Scientist: A proline in a loop of the target sits under the nanobody's aromatic side chains. The target is a SPOR domain-containing protein from Xanthomonadaceae, with this sequence: MAAAPKTSPTVPTPAPVPERCASLGPYPARADADAALARIRGQATRSSVREDKDAGVSTFRVMLPNVGDRAAAQALVKRIAAAGIGDYYVIAQGEDNSVALGQYQSRERAERRQASLVSAGFPAQLLPSGTGQSRWWIDVRSASAPTALQGAAGATRQRSLDCSALR

The starting nanobody, numbered sequentially like the target, is: QVQLVESGGGLVQAGGSLRLSCTASGRTSSIVYMAWFRQAPGKEREFLATVFWGSGSTYYMDSVKGRFTISRDKGKNTVYLQMDSLKPEDTAVYYCTAFSKSDPKPGYWGQGTQVTVSS

Colleague: That proline is the target's P123, and the site extends to neighboring loops, strands and helices. All structures and binding effects here are computed, not measured, and may be mistaken.

Scientist: What does S102A do, in the binder's CDR3?

Colleague: It is predicted to destabilize the complex. Neither side chain touches the target consistently. The binder's R45 loses its hydrogen bond to the backbone of target S119, but the contacts don't show why.

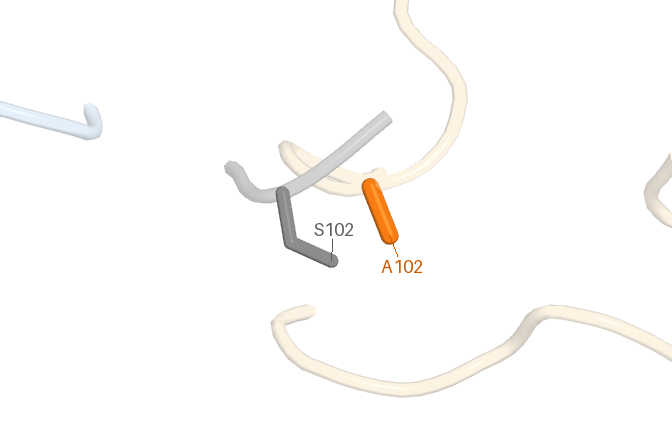
S102A, with the old side chain gray and the new one orange; target residues, blue in these close-ups, are too distant to appear here. Here and below, any dashes link polar atoms that lie close in one sampled model; the description keeps to bonds found in a majority of the models.

Scientist: And Y59T, in CDR2?

Colleague: This mutant is predicted to destabilize the complex. The tyrosine lies against target Q125, which a short threonine may struggle to reach, though the mutant's placement is uncertain.

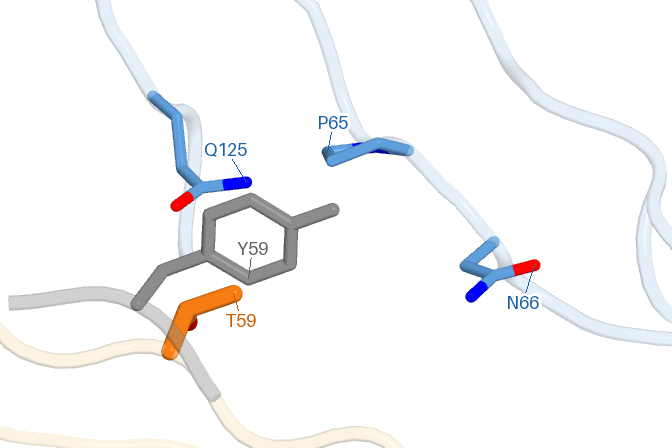
Y59T beside target P65, N66 and Q125.

Scientist: What about Y33N, in CDR1?

Colleague: The prediction is a large destabilization. Y33 rests on target P123, and aromatic faces pair well with proline rings. A small, polar asparagine probably cannot supply that surface, although no reliable pose emerges.

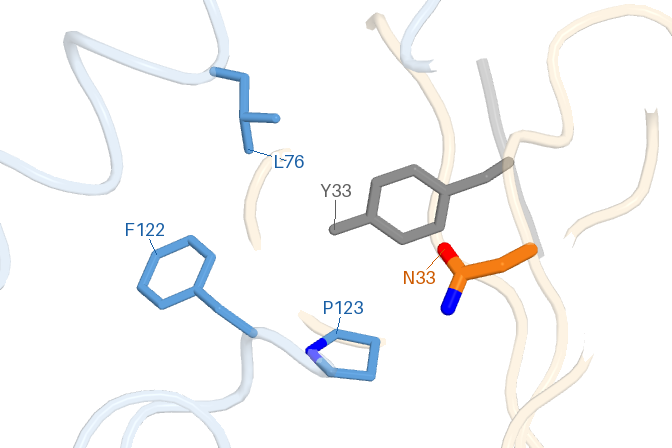
Y33N with target L76, F122 and P123.

Scientist: How does Y59E fare?

Colleague: It is predicted to destabilize the complex. A flexible, charged chain replaces the flat ring against target Q125. Where the glutamate settles is unclear, but the missing ring may be the cost.

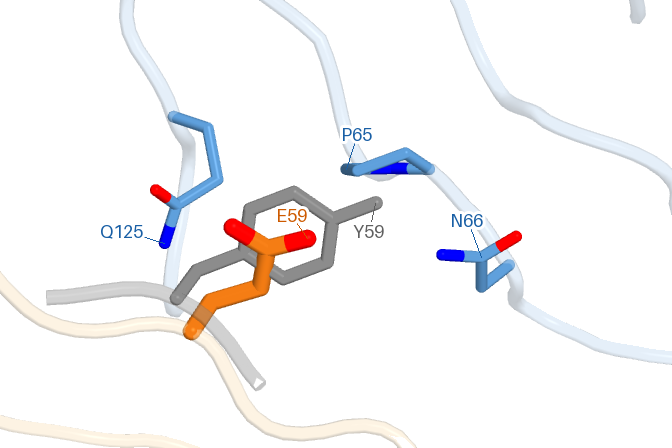
Y59E near target P65, N66 and Q125.

Scientist: What happens with F99W, in CDR3?

Colleague: The complex is predicted to be less stable. F99 nestles against A75, L76 and R79 on a target helix. Tryptophan may be too bulky there, though its position cannot be trusted.

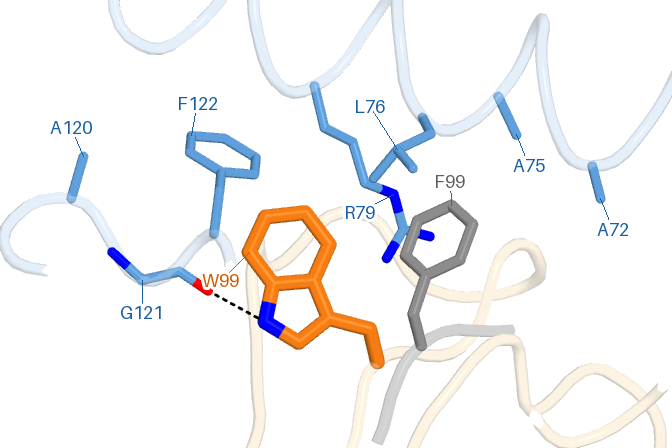
F99W among target residues including A75, L76 and R79.

Scientist: Suppose V32Q, Y59V and G107R come together, one in each CDR?

Colleague: They are predicted to destabilize the complex severely. Originally, V32 meets the nonpolar V67 and A72 of the target, Y59 meets Q125, and G107 grazes R79. The mutant makes the first polar, shortens the second and adds positive charge near an arginine. Any of these could hurt, and there is no dependable pose to tell them apart.

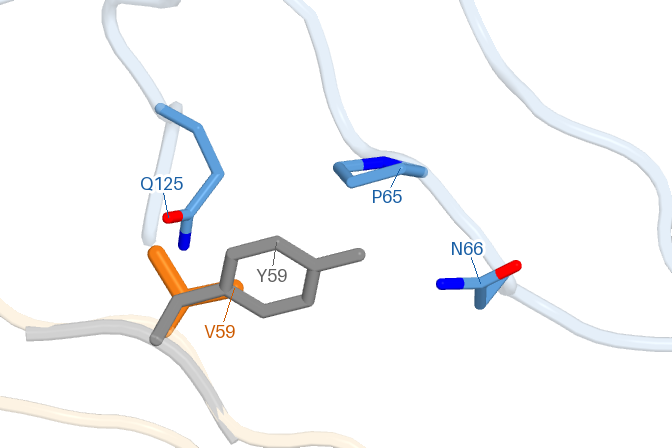
Y59V, laid onto the earlier design's pose, with target P65, N66 and Q125.

Scientist: And Y59N alone?

Colleague: Destabilization is predicted, again with an uncertain pose. Asparagine can form hydrogen bonds but offers target Q125 little surface. Taken with threonine and glutamate, this suggests the position benefits from tyrosine's broad ring. The starting design remains the running best.

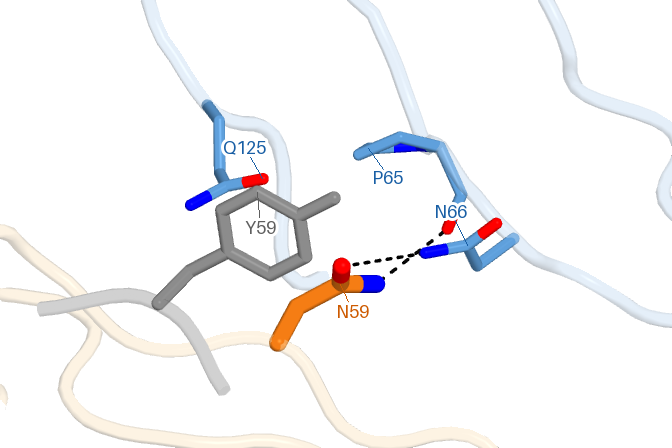
Y59N alongside target P65, N66 and Q125.

Scientist: What about K101A, P106K and G107F together, all in CDR3?

Colleague: That combination is predicted to stabilize the complex, and it becomes the running best. K101 had a salt bridge to target D69 and a contact with A72, whereas alanine only brushes A75. Position 106 keeps just a light touch on target R79. But where glycine grazed R79, F107 lies against R79, G121 and F122, and the binder's P104 now meets target K78.

Burying that new ring plausibly outweighs the salt bridge, since charge pairs exposed to water often contribute little. Still, no mutant isolates any of these substitutions.

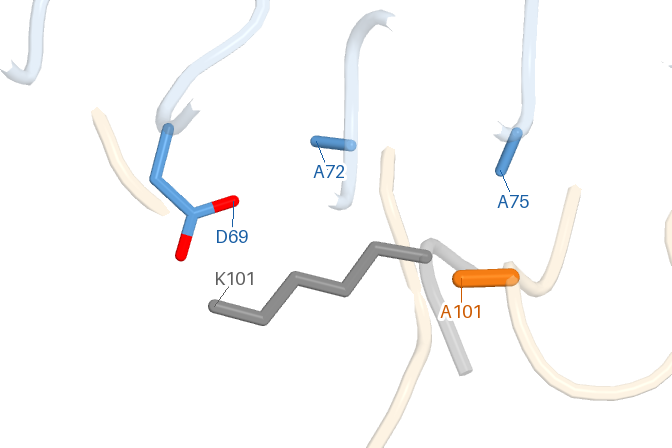
K101A with target D69, A72 and A75.

Scientist: On that background, what does F99M do?

Colleague: It is predicted to destabilize the complex. Methionine keeps target L76 and R79 but loses A75. The binder's F52 gains contact with P123, while R45 and Y59 lose hydrogen bonds to the target backbone at S119 and L126, and M61 leaves Q114. A flexible chain may hold the interface less firmly than a ring.

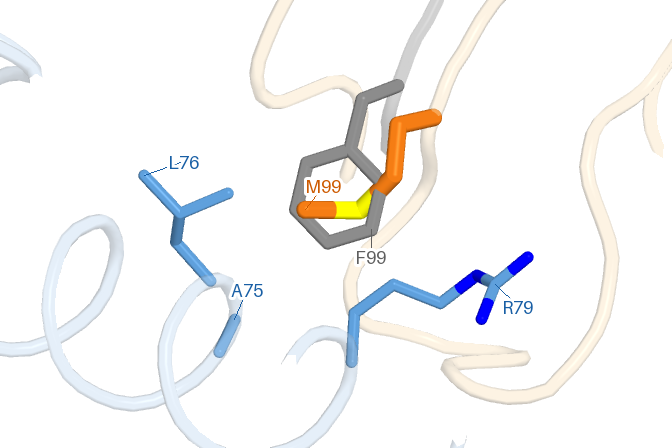
F99M against target A75, L76 and R79.

Scientist: And T58I, in CDR2?

Colleague: Here the complex is predicted to gain stability, so this is the new running best. Neither residue has a lasting target contact. The neighboring Y59, however, gives up its hydrogen bond to the backbone of target L126, leans against P65, and forms hydrogen bonds with the P65 backbone and with N66. Isoleucine may act indirectly, by adjusting how that tyrosine is presented.

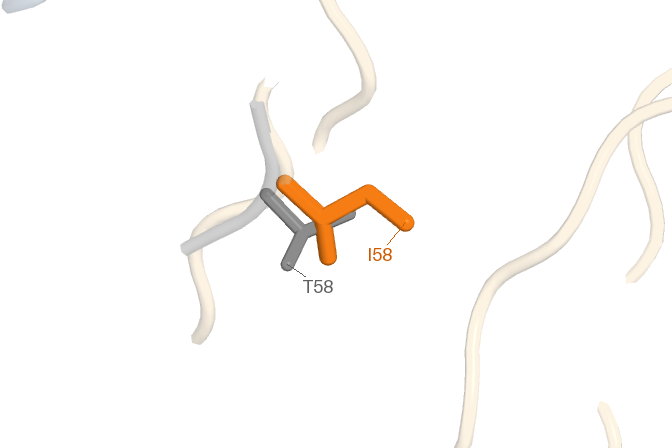
T58I, with no target residue near enough to be drawn.

Scientist: What comes of Y33F?

Colleague: It is predicted to stabilize the complex and is carried into the running best. By this stage Y33 touches target L76 and P123 and forms a hydrogen bond with the G121 backbone. Phenylalanine keeps the nonpolar contacts without that bond. Elsewhere, the binder's F37 picks up target V118, and K105 picks up A82.

Set beside Y33N, this suggests the ring is what counts. A buried hydroxyl must shed its water, and its hydrogen bond may not repay that cost.

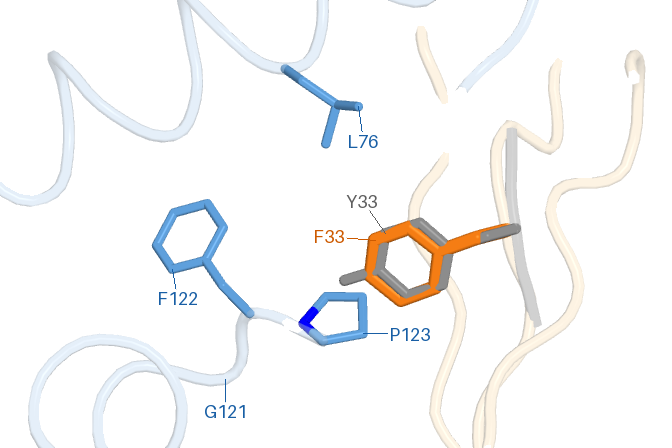
Y33F with target L76, G121, F122 and P123.

Scientist: How about T50M, in CDR2?

Colleague: It is predicted to destabilize the complex greatly. Both side chains touch target P123, but in the mutant the binder's V32 loses target L76 and M61 loses Q114. The longer methionine may crowd the proline and push the surfaces apart.

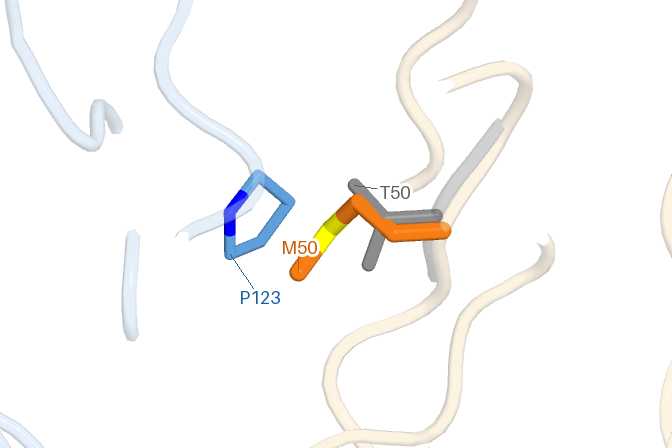
T50M next to target P123.

Scientist: What does F99L give?

Colleague: Predicted stability is about unchanged, and the running best keeps F99. Leucine holds target L76 and R79 and loses A75, while the binder's P104 gains A75 and S57 gains a hydrogen bond to the backbone of target N66. So an aromatic ring seems optional. Methionine also loses A75, which suggests leucine's compact, branched shape makes the difference between them.

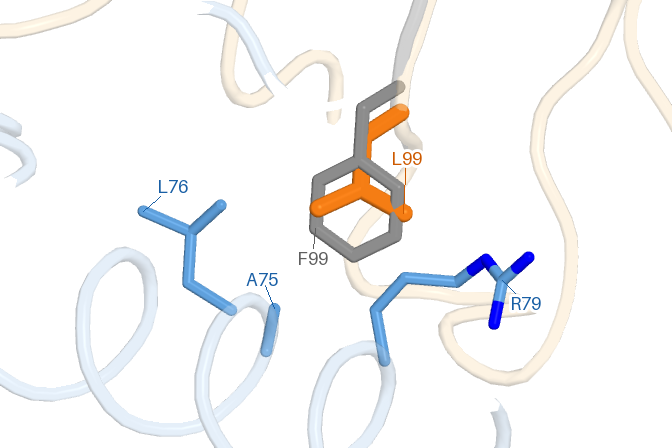
F99L beside target A75, L76 and R79.

Scientist: And S57A in CDR2, combined with F99K and K105T in CDR3?

Colleague: A large loss of stability is predicted. In the running best, S57 skims target N66, F99 covers A75, L76 and R79, and K105 rests on A82. Lysine at 99 would put a positive charge near a leucine and an arginine, which looks unfavorable. But the pose is unresolved, and the other substitutions may contribute.

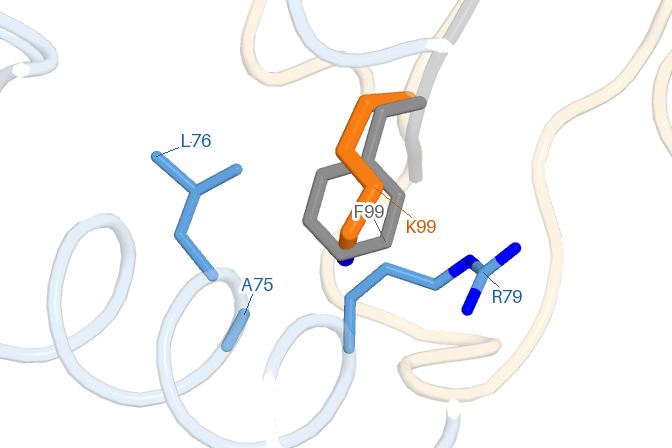
F99K, laid onto the earlier design's pose, with target A75, L76 and R79.

Scientist: What about S57L by itself?

Colleague: This mutant is predicted to destabilize the complex. Leucine makes fuller contact with target N66 than serine does, and the binder's P104 gains A75, but V32 and F33 both lose target L76. Extra bulk against a polar residue may tilt the binder away from more valuable nonpolar contacts.

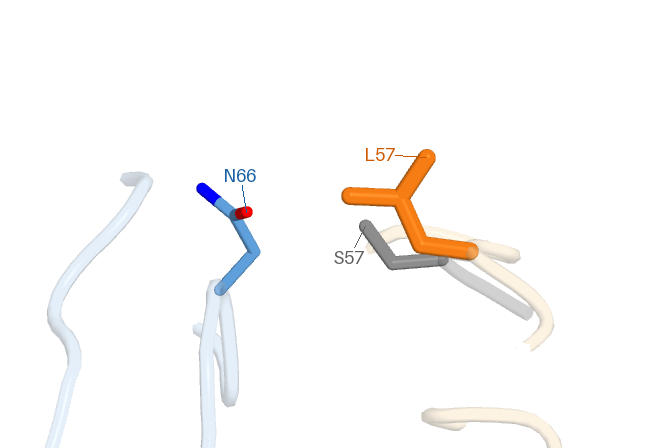
S57L against target N66.

Scientist: And K105N?

Colleague: It is predicted to leave stability much as it is, so the running best stands. Lysine lies against target A82, while asparagine only grazes R79 and A82, and the binder's P104 loses its backbone hydrogen bond with R79. This position seems fairly tolerant.

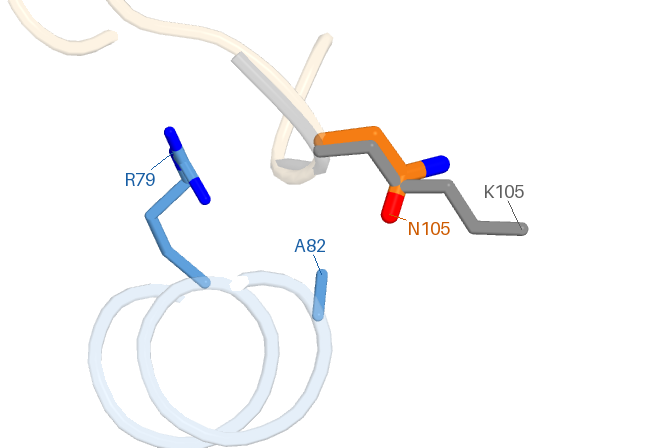
K105N near target R79 and A82.

Scientist: Which design is best overall?

Colleague: The one carrying Y33F, T58I, K101A, P106K and G107F. It is predicted to form a far more stable complex than the starting design, with a confidently modelled interface. Its sequence is: QVQLVESGGGLVQAGGSLRLSCTASGRTSSIVFMAWFRQAPGKEREFLATVFWGSGSIYYMDSVKGRFTISRDKGKNTVYLQMDSLKPEDTAVYYCTAFSASDPKKFYWGQGTQVTVSS

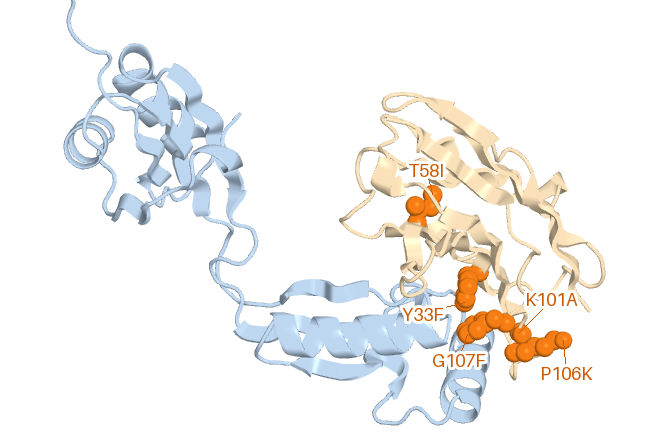
The whole final complex, with the target pale blue, the binder pale orange and the side chains that differ from the start as orange spheres.

Scientist: So what does this target want from a binder?

Colleague: The predictions favor nonpolar cover over the target's P123 and L76. On the binder, that means phenylalanine at 33, a small threonine at 50, and phenylalanine or leucine at 99, with V32 alongside and the framework's F37 and F47 over target V118. They favor tyrosine at 59, reaching target P65, N66 and Q125, with isoleucine beside it at 58. F107 against target R79, G121 and F122 belongs to a favored combination that does without the salt bridge to D69.

They disfavor asparagine at 33, threonine, glutamate or asparagine at 59, methionine at 50, leucine at 57, and tryptophan or methionine at 99. Even positions with no steady target contact, such as 58 and 102, can shift predicted stability either way.